# Side-chain swaps in a minibinder against a DUF4397 domain-containing protein

The target was a DUF4397 domain-containing protein from Alphaproteobacteria.

Target sequence: MTTLLPRDDDNTPNQPLRLKAGKAQSLSVTATSARNTTAFAADTRVIAVYATGPSFIRSGDSTVEAAATDHYLPGGTYLYLSLGQGKAGRDTHLAAIRVSADVTLYISEMA

Starting binder sequence: SAEDEAADTAMHNIMAAFLQQVEMTGDFEAVLEAQGREIAELVQETPLIKYAFERFRDGGGKEFDPRVKERFIEAVEKALRES

Predicted complex (target, then binder):
Amino acid sequence: MTTLLPRDDDNTPNQPLRLKAGKAQSLSVTATSARNTTAFAADTRVIAVYATGPSFIRSGDSTVEAAATDHYLPGGTYLYLSLGQGKAGRDTHLAAIRVSADVTLYISEMA
Amino acid sequence: SAEDEAADTAMHNIMAAFLQQVEMTGDFEAVLEAQGREIAELVQETPLIKYAFERFRDGGGKEFDPRVKERFIEAVEKALRES
């Protein structure tokens, strides 16, 4: 079986992550940094991110903005991001800005 | 310079995303081909990415496995020739 339950890259107590019903959204990614308006739910630990073309992305608080020096997300690929729980607090927002052409970025919350 | 640092950071992040996708899919060749084409397109459209790629090719990216770096450069340049 090629499918494994996530153990060491999961939160304790080592449970698999699940998509949260009704917690998928899209973001219009343009020359101006944009982010989800409503913070991710308090129990969301991971988000799944997918864009229709290349973008730069950054997670953070309600003021986060993405710039060309931030993480590169290739078009047509999924990326799973932990929102963190450390001393800096949990990230509640994901910002994105286009690389070249405007794209659509989809975010799914997971728990 | 600030511009050089920004360009090198962008290319570092591009390579990191490439390697992460290889890890996620287990398919080095498919990811290389797809992302090589995407970066070639960006090199033609986006001055920041063009400059970043040129710096990477011309001596940058020393933090990456040189064999992987060369494969990525080859994929981008192949896509540029075919465009």

All structures and binding outcomes here were predicted by computation, and none was measured.

## E38L/E45K

In the starting design, the first reference, binder E38 in helix 2 packed against target P54 and P74 and hydrogen-bonded to Y72 and the G75 backbone. Binder E45 hydrogen-bonded to target S100. Against this reference, E38L/E45K was predicted to be far worse. The candidate had no reliable pose. Leucine cannot make the glutamate's hydrogen bonds, a plausible cause, although the swaps came together.

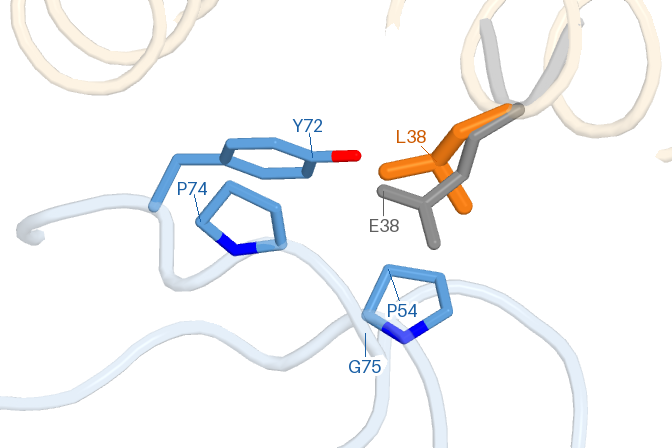
E38L overlaid on the earlier pose near target P54, Y72, P74 and G75, with the old side chain gray, the new one orange and target residues blue. Here and below, any dashes link polar atoms that lie close in one sampled model; the text counts only contacts that most of the models share.

## V22A/L42E

Binder V22 in helix 1 had no steady target contact, while L42 in helix 2 lay against target P54, Y72 and V99. Engineered into the reference, V22A/L42E greatly loosened predicted binding. No dependable complex emerged, leaving unclear whether shrinking the valine or charging position 42 was responsible.

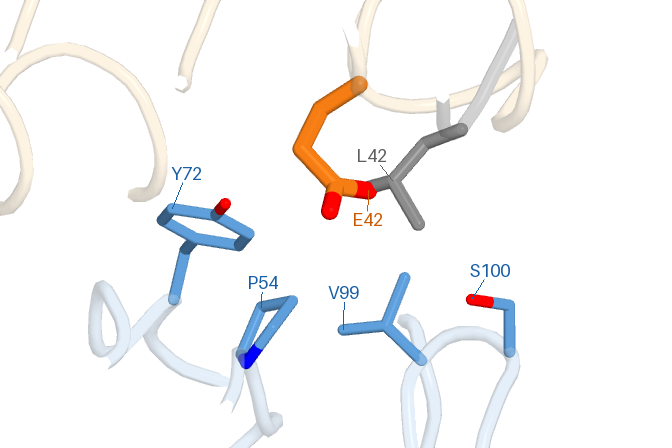
L42E beside target P54, Y72, V99 and S100.

## E45Y

This swap replaced only the binder glutamate bonded to target S100. The computed verdict was strongly detrimental. The binder could not be placed with confidence, perhaps because a bulky ring fitted poorly there.

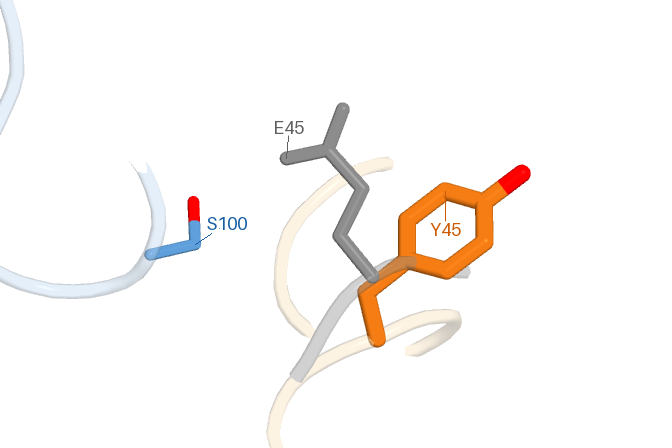
E45Y beside target S100.

## Q35Y

Binder Q35 in helix 2 rested on target P74. The Q35Y variant lost much of its predicted affinity. Aromatic rings often pack well against proline, but this candidate had no trustworthy pose to show what interfered.

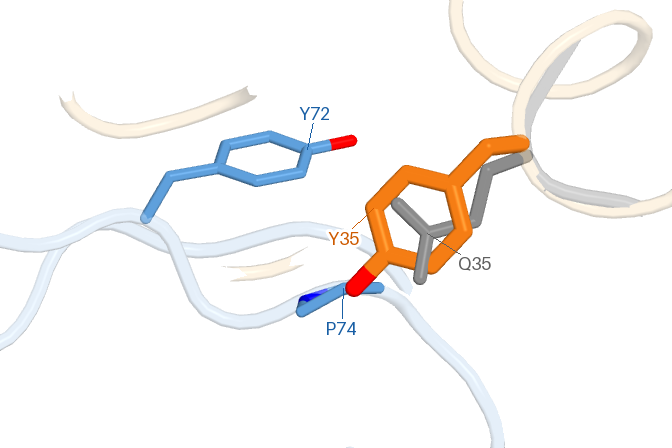
Q35Y overlaid on the earlier pose near target Y72 and P74.

## A6E/L42E/T46S

Binder A6 in helix 1 grazed target T69, L42 lay against P54, Y72 and V99, and loop residue T46 brushed V99 and S100. For A6E/L42E/T46S, the interface was predicted to bind far better, and this became the reference.

Binder E6 packed on target T69, while S46 remained marginal. Binder E42 gave up target Y72, kept P54 and V99, and hydrogen-bonded to S100 as E45 lost that bond. Glutamate may suit this spot by pairing a greasy stem with a polar tip. However, L42E had fared badly alongside V22A, so it could not take sole credit.

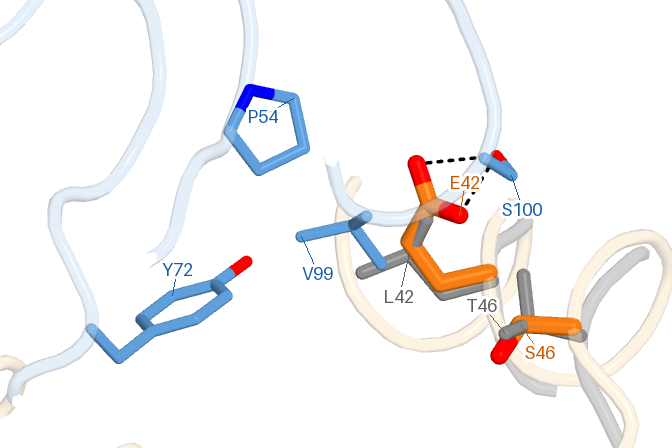
L42E and T46S beside target P54, Y72, V99 and S100.

## A17S/E23V/E42L

In helix 1, binder A17 sat against target Y72 and P74, and E23 had no steady contact. Binder E42 held the new bond to target S100. Relative to the reference, A17S/E23V/E42L was computed to be far worse.

Binder S17 touched target Y72 and bonded to its backbone but lost P74, and V23 stayed uninvolved. Leucine 42 recovered its original contacts, and the bond to target S100 returned to binder E45. The result was consistent with a preference for E42, though the other swaps may have contributed.

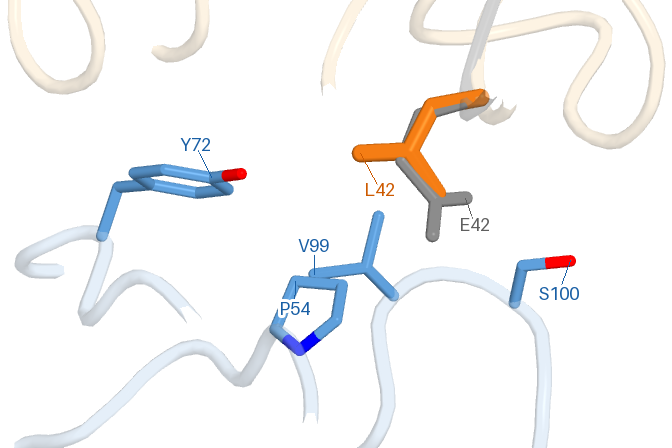
E42L beside target P54, Y72, V99 and S100.

## Q20R/M24H/E38T

Binder Q20 and M24 in helix 1 only skimmed target L79 and Y78, respectively, while E38 bonded to Y72 and G75. Introduced into the reference, Q20R/M24H/E38T sharply weakened predicted binding. No convincing pose remained. Threonine was probably too short to replace the glutamate, although its effect was not isolated.

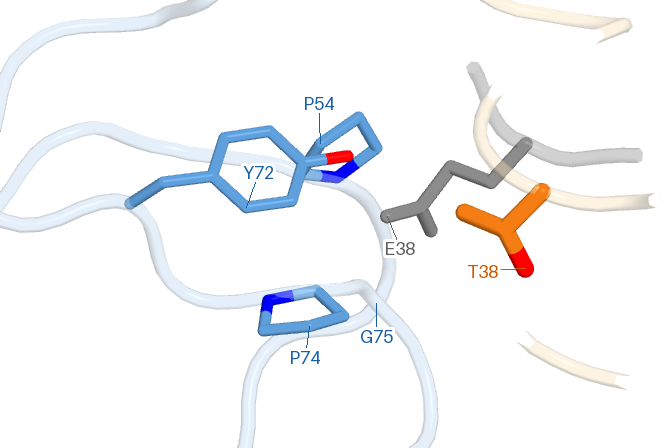
E38T beside target P54, Y72, P74 and G75.

## E23K/E38L/I39G

Binder E23 lacked a steady target contact, whereas E38 bonded to target Y72 and G75 and I39 packed on Y72. The predicted verdict on E23K/E38L/I39G was strongly detrimental. The binder's placement became uncertain. Besides removing hydrogen bonds and packing, these swaps may have destabilized helix 2 through the flexible glycine.

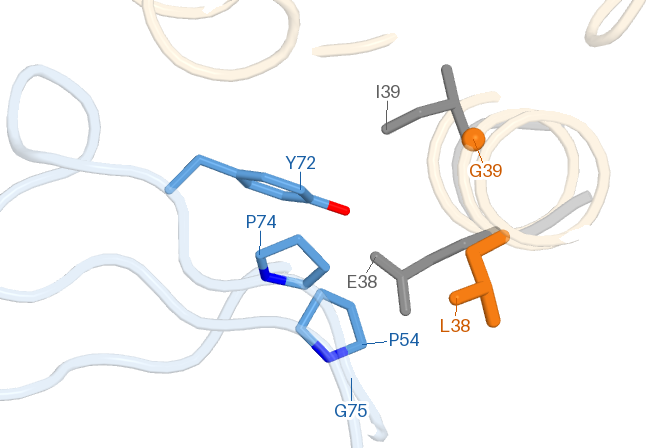
E38L and I39G overlaid on the earlier pose near target P54, Y72, P74 and G75.

## E45K

Binder E45 now only brushed target S100. The E45K variant gained predicted affinity and became the reference. Lysine's contact was equally faint, so the interface did not explain the gain. One possibility was a favorable charge interaction with binder E42, a helical turn away. The result also pointed to E38L as the likelier problem in the first candidate, although the background differed.

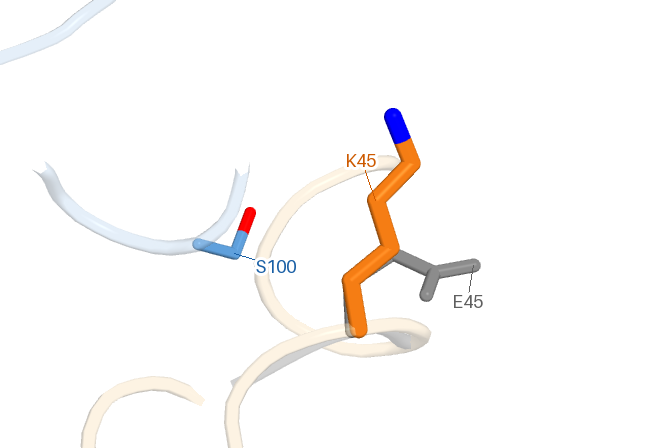
E45K beside target S100.

## Q35F

Binder Q35 still rested on target P74. With Q35F, the interface was predicted to bind no differently, and the reference kept glutamine. The ring reached both target Y72 and P74, but binder A17 lost P74, so the changes may have cancelled. Tyrosine's earlier setback might therefore have reflected its hydroxyl or the earlier background rather than bulk alone.

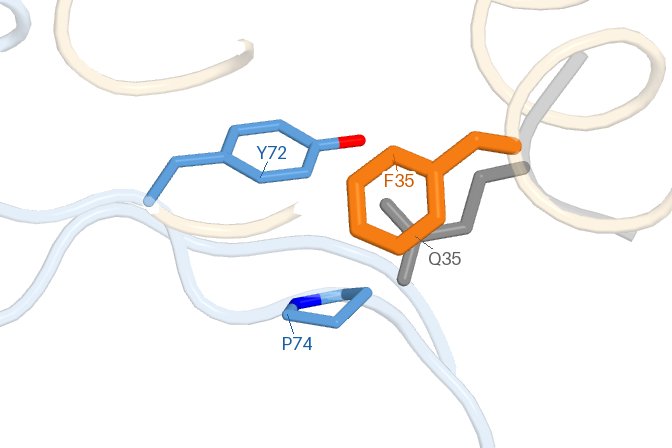
Q35F beside target Y72 and P74.

## A10V/A16E

In helix 1, binder A10 scarcely reached target A68, and A16 had no steady contact. Compared with the reference, A10V/A16E was predicted to be better, and both swaps were carried forward. Binder V10 packed against target F56 and A68, while E16 stayed off the interface. Filling that hydrophobic spot was the likelier benefit, though valine was not tested alone.

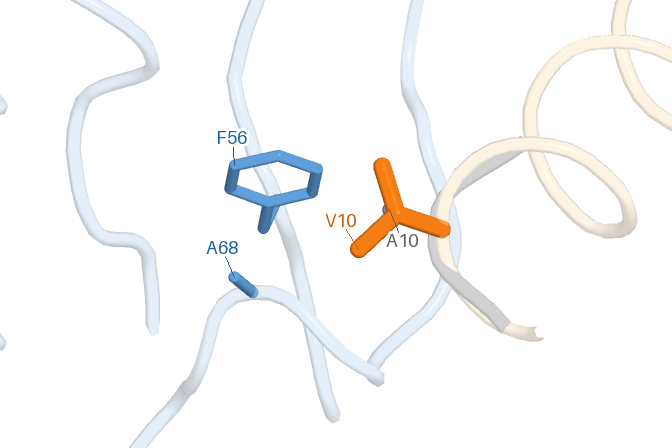
A10V beside target F56 and A68.

## N13Y/E38I/I49W

Binder N13 in helix 1 hydrogen-bonded to the backbone of target T69 and D70, E38 bonded to Y72 and G75, and I49 in helix 3 packed on V99. Built into the reference, N13Y/E38I/I49W greatly loosened modelled binding. No reliable pose was found. Lost hydrogen bonds, crowding by the large rings, or both could have been responsible.

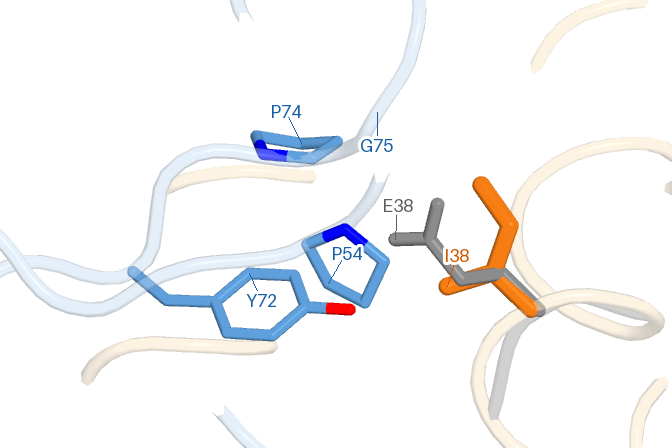
E38I overlaid on the earlier pose near target P54, Y72, P74 and G75.

## Q35N/E38D/E42D

Along helix 2, binder Q35 touched target P74, E38 bonded to Y72 and G75, and E42 bonded to S100. Each swap removed a methylene group. The computed verdict was strongly detrimental.

Binder N35 merely grazed target Y72, D38 kept only P54, and D42 retained V99 and S100 but lost P54. Binder I39 also left target Y72, while Q21 gained P74 and traded packing on T77 for a hydrogen bond. Since the functional groups were unchanged, reach appeared to matter.

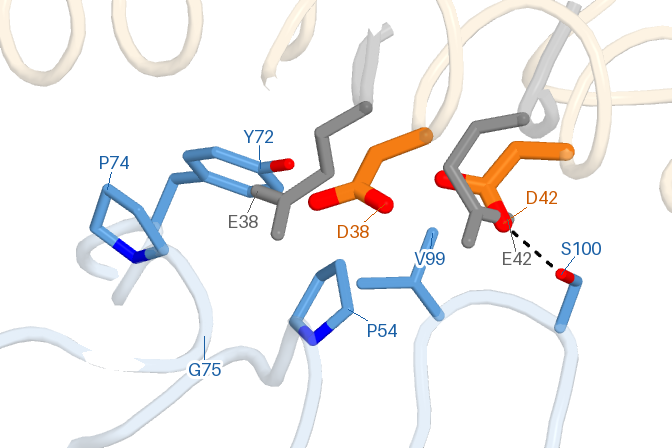
E38D and E42D beside target P54, Y72, P74, G75, V99 and S100.

## E6D/E42D

Binder E6 packed on target T69, and E42 spanned P54, V99 and S100. The E6D/E42D variant lost predicted affinity. Binder D6 kept its contact, and D42 kept target V99 and the S100 bond but again missed P54. That lost packing, or aspartate's weaker helix preference, may explain the decline. The milder loss suggested that shortening positions 35 and 38 had added to the previous candidate's cost.

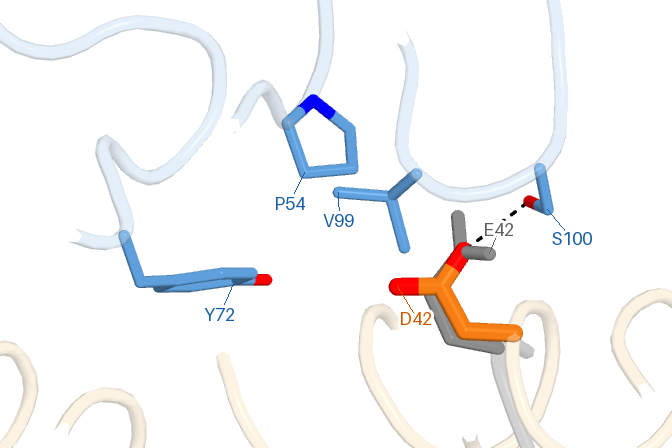
E42D beside target P54, Y72, V99 and S100.

## N13E/E38R

Binder N13 and E38 bonded to the target backbone at T69/D70 and G75, respectively. For N13E/E38R, the interface was predicted to bind far worse. The pose was unresolved. Glutamate lacks asparagine's hydrogen-bond donor, and arginine replaces an acceptor with a bulky donor, so either could have mismatched the backbone.

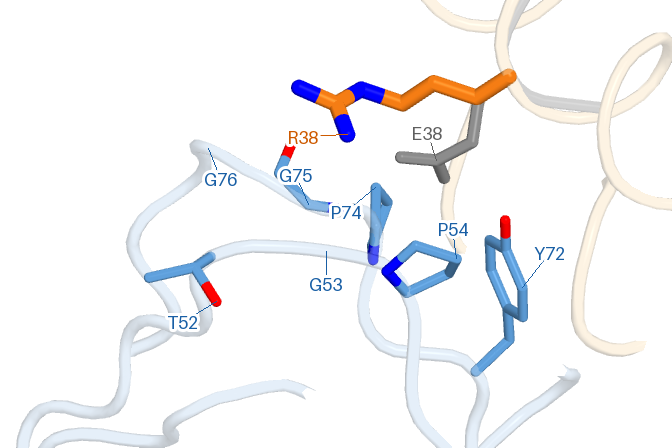
E38R overlaid on the earlier pose near target P54, Y72, P74, G75 and neighboring residues.

## N13M/E38H

These swaps replaced the same binder residues, bonded to target T69/D70 and Y72/G75. Against the reference, N13M/E38H was predicted to be far worse. Again there was no credible pose. Methionine offers little hydrogen bonding, and histidine probably could not reproduce the carboxylate's geometry.

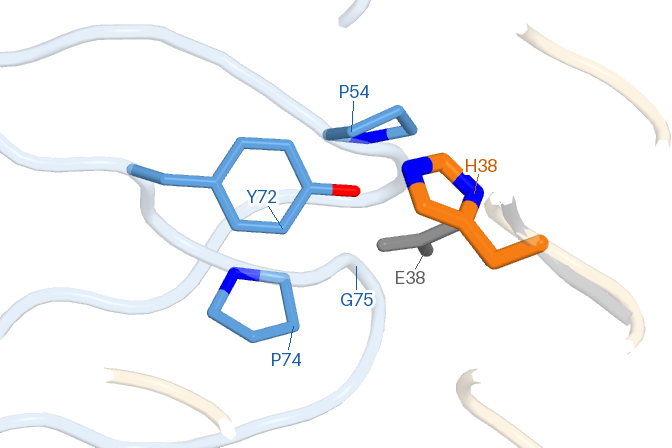
E38H overlaid on the earlier pose near target P54, Y72, P74 and G75.

## Q21R/K45N

Binder Q21 in helix 1 packed on target T77 and bonded to the Y78 backbone, while K45 skimmed S100. Engineered into the reference, Q21R/K45N preserved predicted binding and was not adopted. Binder R21 kept target T77 but lost the bond, and N45 remained marginal. Unless the effects offset each other, neither that bond nor a positive charge at 45 was essential.

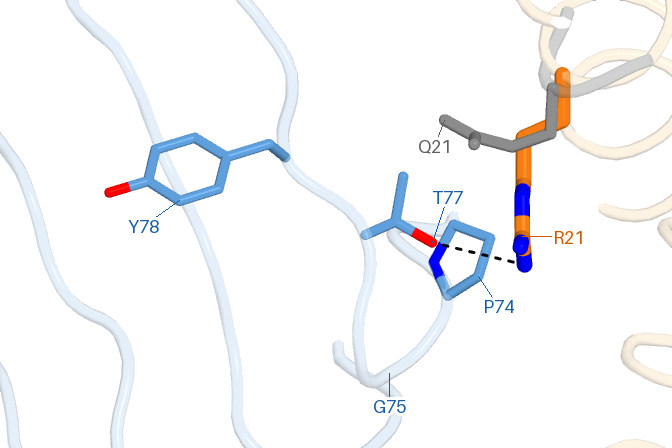
Q21R beside target P74, G75, T77 and Y78.

## What the target wants from a binder

The best design carried A6E/A10V/A16E/L42E/E45K/T46S. It had a confidently modelled interface and was predicted to bind far better than the start.

Final binder sequence: SAEDEEADTVMHNIMEAFLQQVEMTGDFEAVLEAQGREIAEEVQKSPLIKYAFERFRDGGGKEFDPRVKERFIEAVEKALRES

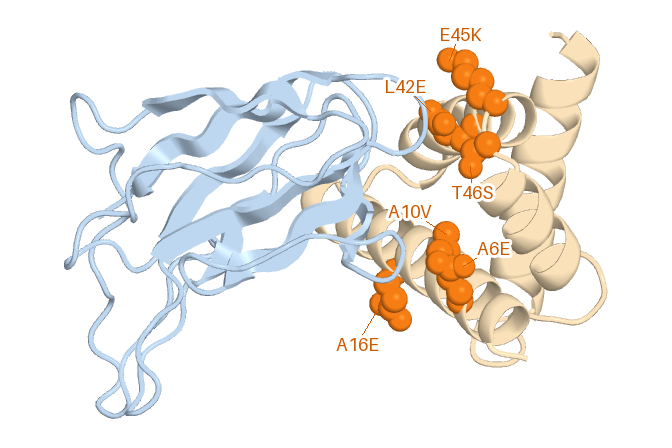
The final complex, with the target pale blue, the binder pale orange and side chains changed from the start as orange spheres.

The predictions favor keeping binder E38, bonded to target Y72 and G75, and N13, bonded to the T69/D70 backbone. Every candidate that replaced either fared far worse, though always alongside other swaps. At binder position 42, they lean toward glutamate, long enough to pack on target P54 and V99 while bonding to S100.

Around these polar anchors, the models favor compact hydrophobic packing: binder V10 on target F56 and A68, I14, A17 and I39 on Y72, and I49 on V99. Binder E6 and T9 covered target T69. Binder position 35 accepted glutamine or phenylalanine, and position 21 appeared tolerant. At position 45, lysine was preferred to glutamate once E42 was present.

The predictions argue against shortening the helix 2 glutamates at 38 and 42, replacing the backbone-binding side chains, or placing tyrosine at binder position 35 or 45, at least in the starting background.